A review of nanobody swaps against ribosomal protein uL18

The site on large ribosomal subunit protein uL18 posed a problem of mixed chemistry. Its strands placed tyrosines and aliphatic side chains among polar ones, with charged residues nearby. Covering such a surface means displacing water, so a binder has to pack against the nonpolar parts while supplying partners for any polar groups it buries.

Target sequence: MAQKSRADIRQGVHSRIRKKVRGTADRPRLAVYRSLNHIYAQVIDDQNGKTLATASTTEKGLGVKTGGNVEAARLVGKTIAERAQKAGIESVVFDRGGYVYHGRVKALIDASREAGLNKHEVREEAAAE

Starting nanobody (VHH): EVQLVESGGGLVQPGGSLRLSCTASGMSDGLYRMGWYRQAPGNQRELAATIQLLGGAKYADSVKGRFTISRDKNTVYLQMNSLKPEDTAVYYCHLRLYGESGEWEDYWGQGTQVTVSS

The predicted pose of the binder on its target:
């Protein structure tokens, strides 16, 4: 383990500082927030400090009984993708907000891609089929 | 019911510092943006600084490098350094919340006076 002066002493205090994902007007950031009972998605232009679209399981128009499951998260993912595309956004940078790519977060992100976001990205698995 | 409680204003000499705080009580969990707008006599209310749950801080050009906004749970802080007479204004806490209602809602504090004069 390398010997470090004051940086080593302070690393424990700063060990949770995360690299921030930033979006632009052309490729905004799709950020995810998960509460106990709900999941939220927000498309953000970090350059101008603007929210371009939102969706969540709290919206009455989505017909979700409970927001704590994978199926509700998929609906939010589809919805945010549709709203982003209506706002002229075809490509985003995903920001999981420190969550593991699993469960509701995975479902939301996957559904957003299935609904048309980042369709210009070529995945090796999809291209091989 | 959401209520915003501001504190930390007052009178300070040029070059001095103040720290504002705003606590949101009754706030549901959700996405939010929170911060301060300020209004000097004879002027329109203008953004000073905001911070988002899922984003960084945004500052008016006139305060960049001197003001720092931060948050801890349902409280936001505005550290105001190198204060100038033109920073004199009423500072209003603002909360923009997207939570249990399923719609964006706006809430305003009552305002706290900051006066910078010798």
């Amino acid at each position: 383990m390398a010997q470090k002066s004051r940086a080593d002493i302070r690393q424990g205090v700063h060990s949770r500082i995360r690299k921030k994902v930033r979006g632009t007007a052309d490729r905004p950031r799709l950020a995810v927030y998960r509460s106990l009972n709900h999941i939220y998605a927000q498309v953000i232009d970090d350059q101008n400090g603007k929210t371009l679209a939102t969706a969540s399981t709290t919206e009455k128009g989505l017909g979700v009984k409970t927001g704590g499951n994978v199926e509700a998260a998929r609906l939010v993912g589809k919805t945010i993708a549709e709203r982003a595309q209506k706002a002229g956004i075809e490509s985003v940078v995903f920001d999981r907000g420190g969550y593991v790519y699993h469960g509701r977060v995975k479902a939301l992100i996957d559904a957003s891609r299935e609904a048309g976001l980042n369709k210009h990205e070529v995945r090796e698995e999809a291209a091989a089929e | 019911e959401v209520q915003l409680v501001e504190s930390g204003g007052g009178l300070v000499q040029p070059g001095g510092s103040l720290r504002l705080s705003c606590t949101a009580s009754g706030m549901s969990d959700g996405l939010y943006r929170m911060g301060w707008y300020r209004q000097a006599p004879g002027n329109q209310r203008e953004l000073a600084a905001t911070i988002q749950l899922l984003g960084g801080a945004k500052y008016a050009d006139s305060v960049k490098g001197r003001f720092t906004i931060s948050r801890d749970k349902n409280t936001v802080y505005l550290q105001m350094n190198s204060l100038k007479p033109e920073d004199t204004a009423v500072y209003y806490c603002h909360l923009r919340l997207y939570g249990e209602s399923g719609e964006w809602e706006d809430y305003w504090g009552q305002g706290t006076q900051v006066t910078v004069s010798s």

All structures and verdicts here came from computation, and no affinity was measured. Residues are numbered sequentially along each chain, not by an antibody scheme. Each mutant was built on and compared with the reference, meaning the best design up to that point.

1. D29Q with G102L was far inferior to the starting design by the score. In CDR1, Asp29 had packed against and hydrogen-bonded to target Tyr33, while Gly102 in CDR3 had only grazed target Thr58 and Glu59. The mutant could not be placed reliably, so its contacts offered no explanation.

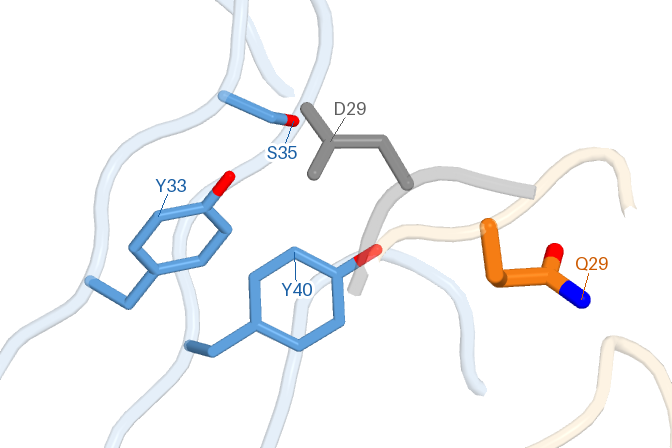
D29Q overlaid on the reference pose, with the old side chain gray, the new one orange and target Tyr33, Ser35 and Tyr40 blue. Each close-up shows one of several predicted models, with close polar atoms joined by dashes; the description keeps to bonds found in a majority of the models.

2. The calculation strongly disfavored L54S with K58Y, both in CDR2. Leu54 had lain against target Ala31 and Tyr33, with its backbone bonded to Arg29. Serine still bonded to Arg29 but gave up the packing. Tyr58 rested on target residues 47 to 49, without the lysine's hydrogen bond to the Asn48 backbone. Lost nonpolar contact may have contributed, though the two swaps could not be separated.

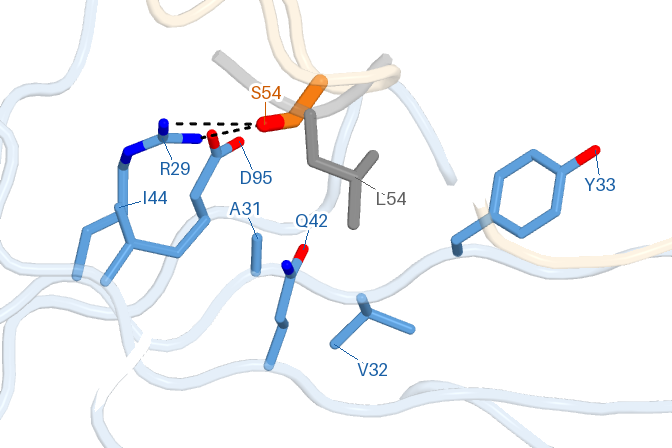
L54S among target Arg29, Ala31, Val32 and Tyr33.

3. Pairing L31T with W104Y gave a much inferior score. Leu31 in CDR1 had nestled among target Tyr33, Tyr40 and Gln42, and Trp104 in CDR3 had leaned on target Thr54. Both replacements offered less nonpolar surface, but no dependable pose emerged to show whether that mattered.

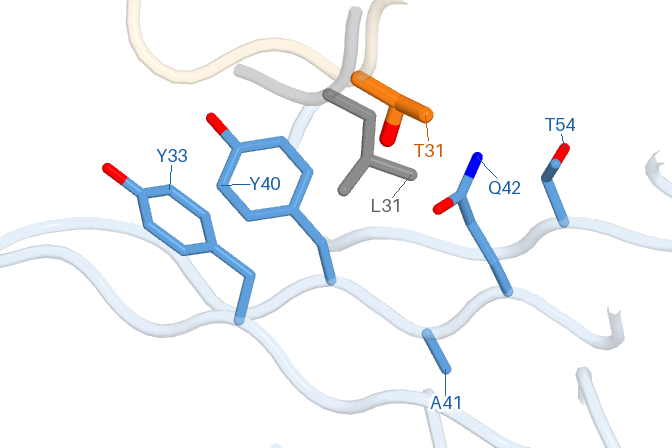
L31T beside target Tyr33, Tyr40 and Gln42.

4. The CDR2 swaps Q52E and L53I were heavily disfavored. Gln52 had brushed target Gln42, Ile44 and Thr51, whereas glutamate found no consistent partner. Ile53 met target Tyr33 as leucine had, but binder Lys58 and Tyr98 lost their hydrogen bonds to the target backbone. An unpaired charge near the interface was one possible cost.

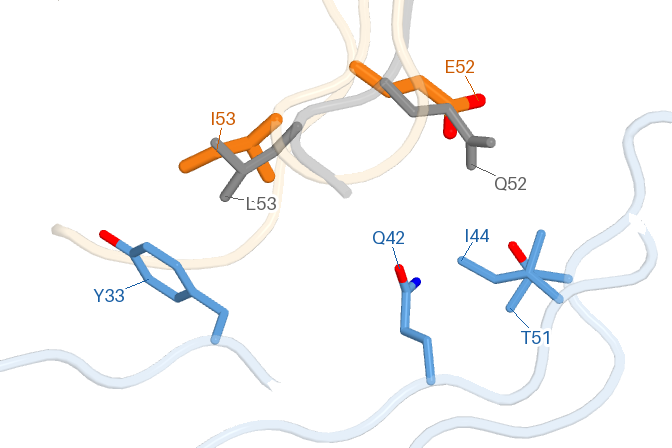
Q52E and L53I with target Tyr33, Gln42, Ile44 and Thr51.

5. By the score, L54Y with K58N was far inferior. Tyr54 stayed on target Tyr33 and reached Gly97 and the Val32 backbone, but left Ala31 and Arg29. Asn58 bonded to the backbone of target Asp46 and Gln47 instead of Asn48. The new polar contacts apparently did not repay those surrendered.

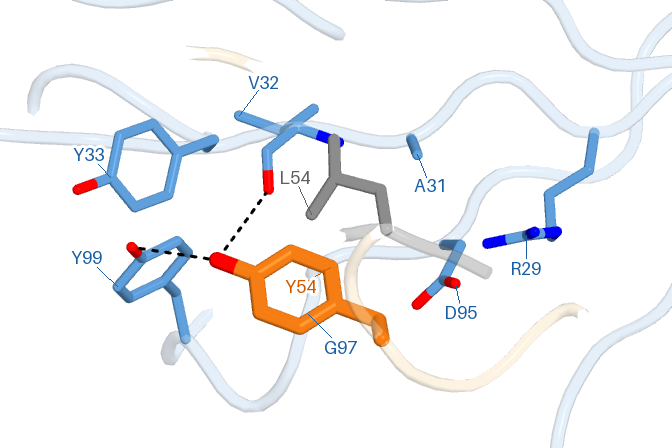
L54Y near target Ala31, Val32, Tyr33 and Gly97.

6. R33E with S101T was favored by the calculation and became the reference. Before and after, position 33 in CDR1 only skimmed target Gly49, as position 101 in CDR3 did target Thr58. Binder Lys58 even lost its bond to the target's Asn48 backbone, so contacts did not explain the gain. Reversing a positive charge may have suited a site bearing Arg29 and Lys50, but neither swap was tested alone.

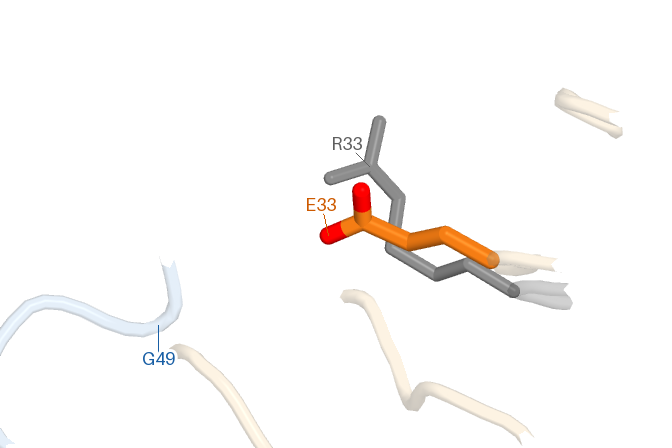
R33E next to target Gly49.

7. In CDR3, Y98W with E100S was strongly disfavored. Tyr98 had covered target Tyr40, Thr54, Ala55, Ser56 and Glu59, hydrogen-bonding to the last two. Tryptophan retained only Thr54 and Glu59. Ser100 packed against target Lys60 and bonded to it backbone to backbone, where glutamate had hardly engaged the target. The pose shifted and binder Asp29 and Leu31 came off target Tyr33, suggesting a cost that spread beyond the altered loop.

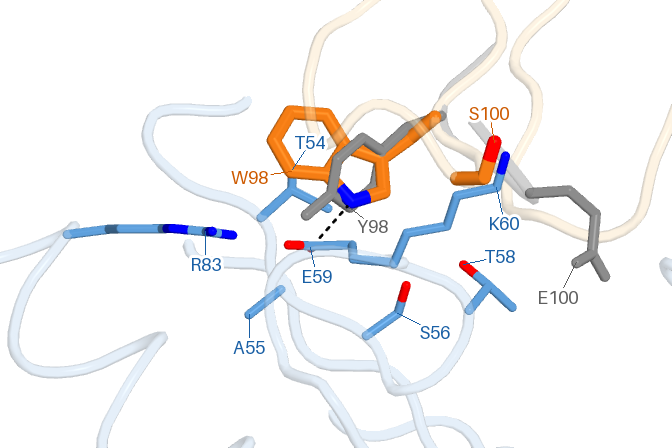
Y98W and E100S with target Thr54, Ser56, Glu59 and Lys60, the old binder overlaid on the new pose.

8. Y98S with W104L was superior by the score, and both swaps were carried forward. Serine gave up the tyrosine's broad network, keeping only faint contact with target Thr54 and Glu59. Trp104 had by now both packed against and bonded to target Thr54, while leucine lay along Thr51, Leu52 and Thr54. The nanobody adopted a different pose, in which its Leu54 sat among target Ala31, Val32, Tyr33, Tyr40 and Gln42. The smaller CDR3 side chains may together have permitted a better overall fit.

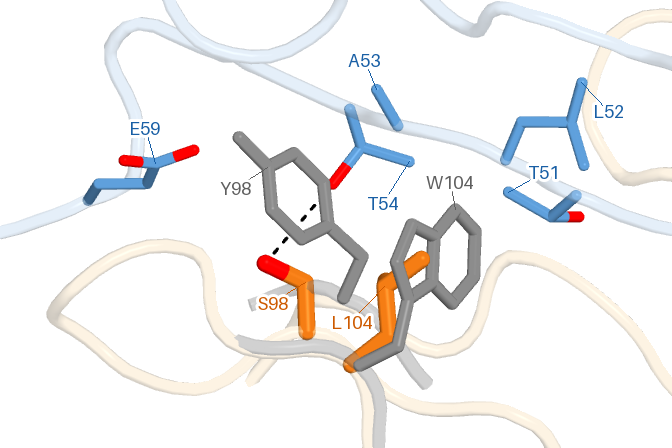
Y98S and W104L with target Thr51, Leu52, Thr54 and Glu59, the old binder overlaid on the new pose.

9. D29Q with L54W scored as far inferior to this new reference. Asp29, now resting on target Thr58, gave way to a glutamine that scarcely reached it. Trp54 kept target Tyr33 and Tyr40 but lost Ala31, Val32 and Gln42, including the hydrogen bond that leucine's backbone had made to Gln42. The indole was plausibly too bulky to sit where leucine had.

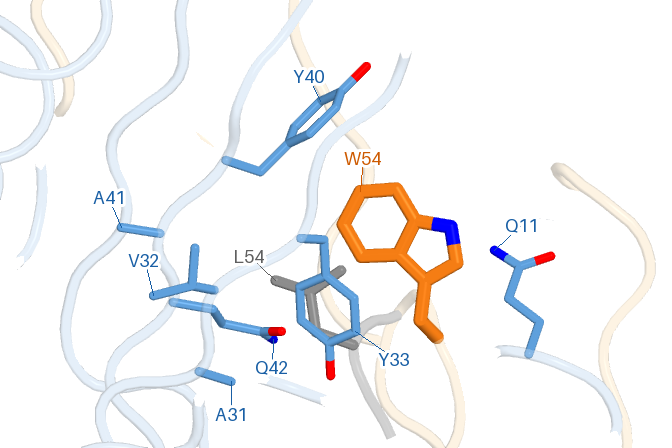
L54W among target Ala31, Val32, Tyr33, Tyr40 and Gln42.

10. The calculation disfavored G55L with T101N by a wide margin. Both original residues had hydrogen-bonded through their backbones, Gly55 in CDR2 to target Arg29 and Thr101 to target Arg83. Glycine allows backbone angles that strain other residues, so leucine may have distorted the loop, although the mutant's placement was too uncertain to confirm this.

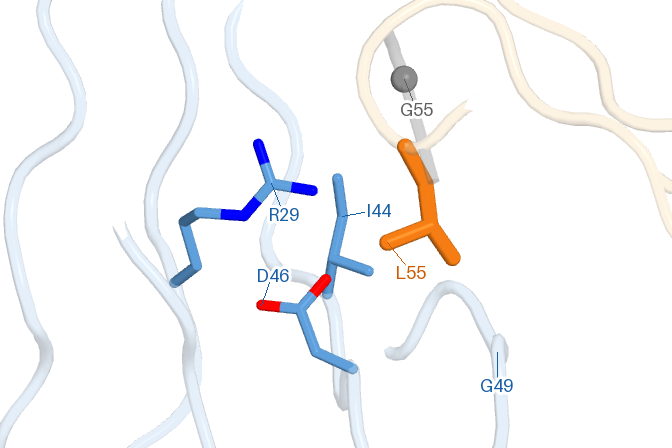
G55L near target Arg29, Ile44, Asp46 and Gly49.

11. L54Y with S98T was much inferior by the score. Of leucine's target partners, Tyr54 held only Tyr33. Thr98 gained a hydrogen bond to target Thr54, but the pose moved, and binder Tyr32 lost its hold on target Gln42 and Thr54 as binder Leu31 came against them. The added bond evidently did not offset the changes elsewhere.

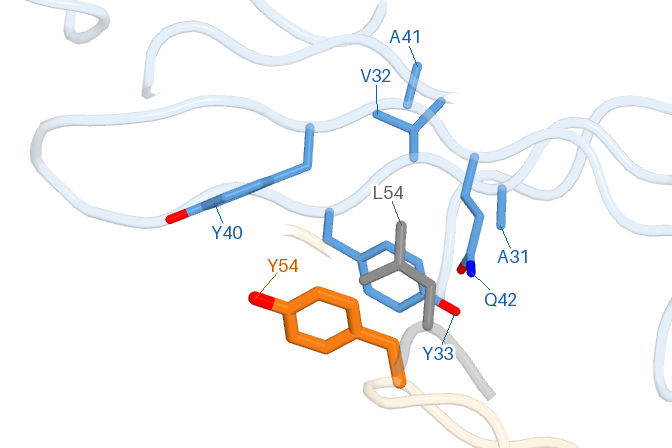
L54Y with target Ala31, Val32, Tyr33, Tyr40 and Gln42.

12. Combining L53V and L54R produced a strongly disfavored mutant. Position 53 lost its light touch on target Gln42. Arg54 stayed on target Tyr33 and bonded to the backbones of Val32 and Gly97, abandoning Ala31, Tyr40 and Gln42. In the shifted pose, binder Tyr32 also left Gln42. The long, charged side chain seemed a poor match for leucine's largely nonpolar seat.

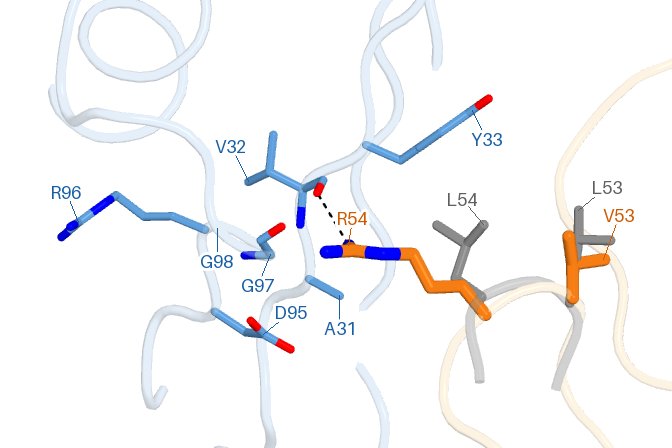
L54R and L53V with target Val32, Tyr33 and Gly97, the old binder overlaid on the new pose.

13. L54N with E100D proved far inferior by the score. Asp100 preserved glutamate's packing against target Lys60 and its backbone bond with Gly61. Asn54, close to leucine in size but polar, retained only target Tyr33, while binder Leu53 moved onto Tyr33 and Tyr40. The contacts pointed to position 54 as the likelier cause, without isolating it.

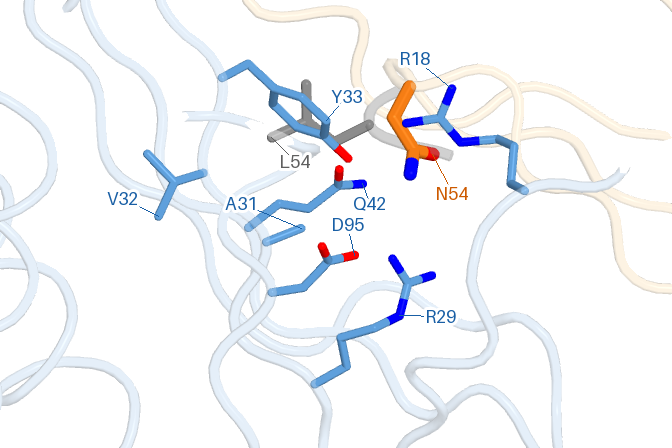
L54N beside target Arg29, Ala31, Val32, Tyr33 and Gln42.

14. Q52T with L104W was sharply disfavored by the calculation. Gln52 had hydrogen-bonded to target Gln42, Thr51 and the Gly49 backbone and packed against Ile44, while Leu104 had lined the strand bearing target Thr51 and Thr54. No trustworthy pose was found. Threonine may have been too short for that network, or the restored tryptophan too large for this arrangement.

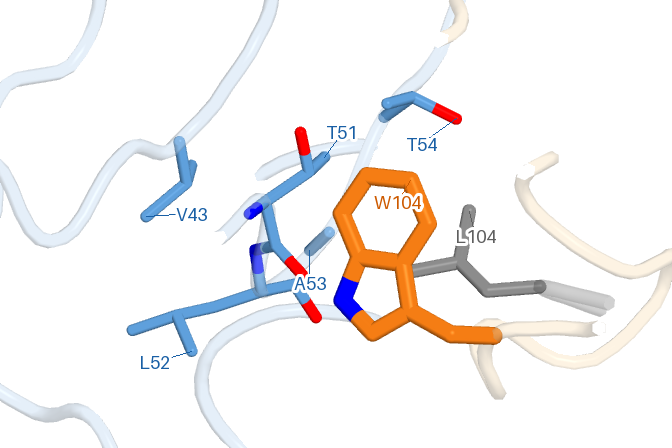
L104W overlaid on the reference pose, with target Thr51, Leu52 and Thr54.

15. The score rated L54I with G102D far inferior. Isoleucine kept all of leucine's contacts and added a backbone bond to target Arg29. Asp102 formed a salt bridge with target Arg83, which glycine had only brushed. However, binder Glu100 and Thr101 lost their backbone bonds to target Gly61 and Arg83, respectively. Replacing glycine may have reshaped CDR3, though a cost from isoleucine's branching could not be excluded.

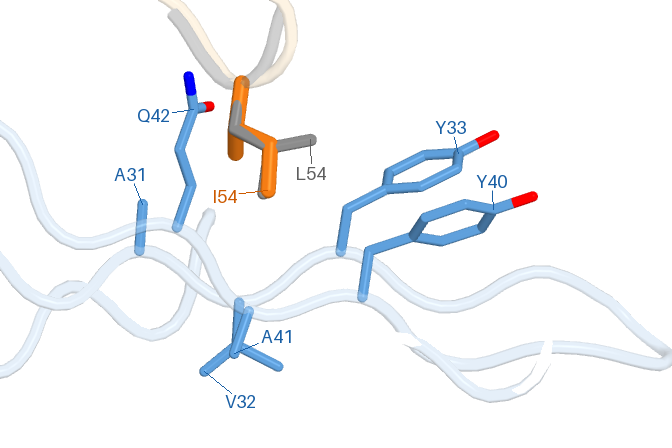
L54I among target Ala31, Val32, Tyr33, Tyr40 and Gln42.

16. L53I with K58P was heavily disfavored. Position 53 remained in marginal contact with target Gln42. Lys58 had lain against target Gln47 and Gly49 and bonded to the Gln47 backbone, whereas proline kept only Gly49. Binder Thr50 also lost its bond to the Gly49 backbone, and Leu54 slipped off target Val32. Proline, rigid and unable to donate a hydrogen bond, may have disturbed CDR2 more widely.

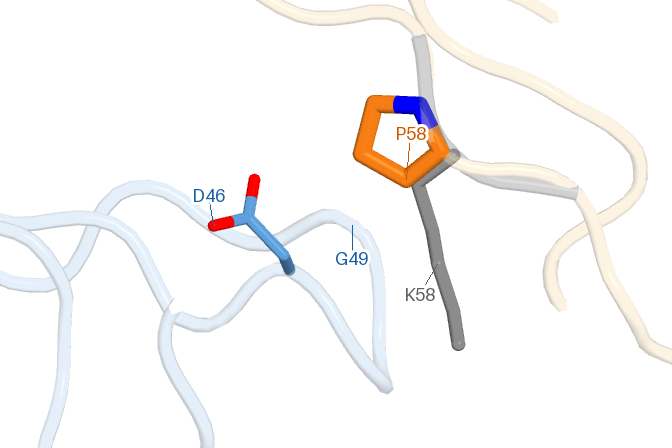
K58P with target Asp46 and Gly49, the old binder overlaid on the new pose.

The best design overall was mutant 8, carrying R33E, Y98S, S101T and W104L. It was far superior to the start by the score, and its interface was predicted with confidence.

Final sequence: EVQLVESGGGLVQPGGSLRLSCTASGMSDGLYEMGWYRQAPGNQRELAATIQLLGGAKYADSVKGRFTISRDKNTVYLQMNSLKPEDTAVYYCHLRLSGETGELEDYWGQGTQVTVSS

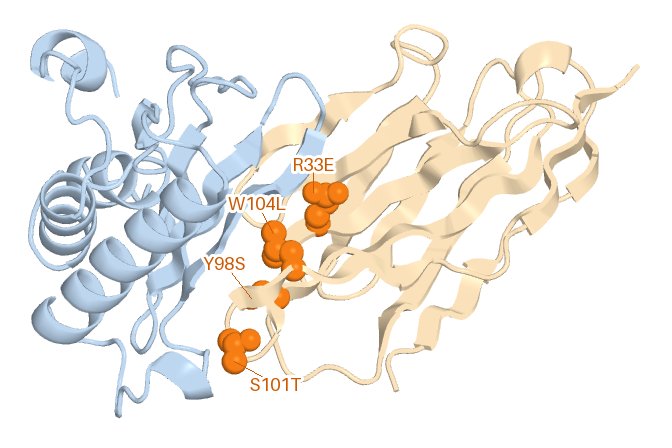
The whole final complex, with the target pale blue, the binder pale orange and side chains that differ from the start as orange spheres.

The predictions favored an interface centered on CDR2. Binder Leu54 supplied a medium-sized aliphatic side chain for the target patch of Ala31, Val32, Tyr33, Tyr40 and Gln42. Around it, the amide of Gln52 linked target Gln42, Gly49 and Thr51, Gly55 offered its backbone to target Arg29, and Lys58 met target Gln47. In CDR1, aromatic Tyr32 covered target Gln42 and Thr54, and acidic Glu33 bonded to target Thr51. In CDR3, the preferred combination was a small Ser98, an aliphatic Leu104 along the target strand, and Gly102 beside the backbone bonds to target Gly61 and Arg83.

The calculations argued against aromatic, polar or charged residues at binder position 54, an acidic or shorter residue at 52, proline at 58, a return to tryptophan at 104, and replacement of Gly55 or Gly102. Because every swap came paired with another, each of these cautions remains an inference. Overall, the predictions favored preserving the nonpolar packing and backbone hydrogen bonds together over gaining a single polar contact at their expense.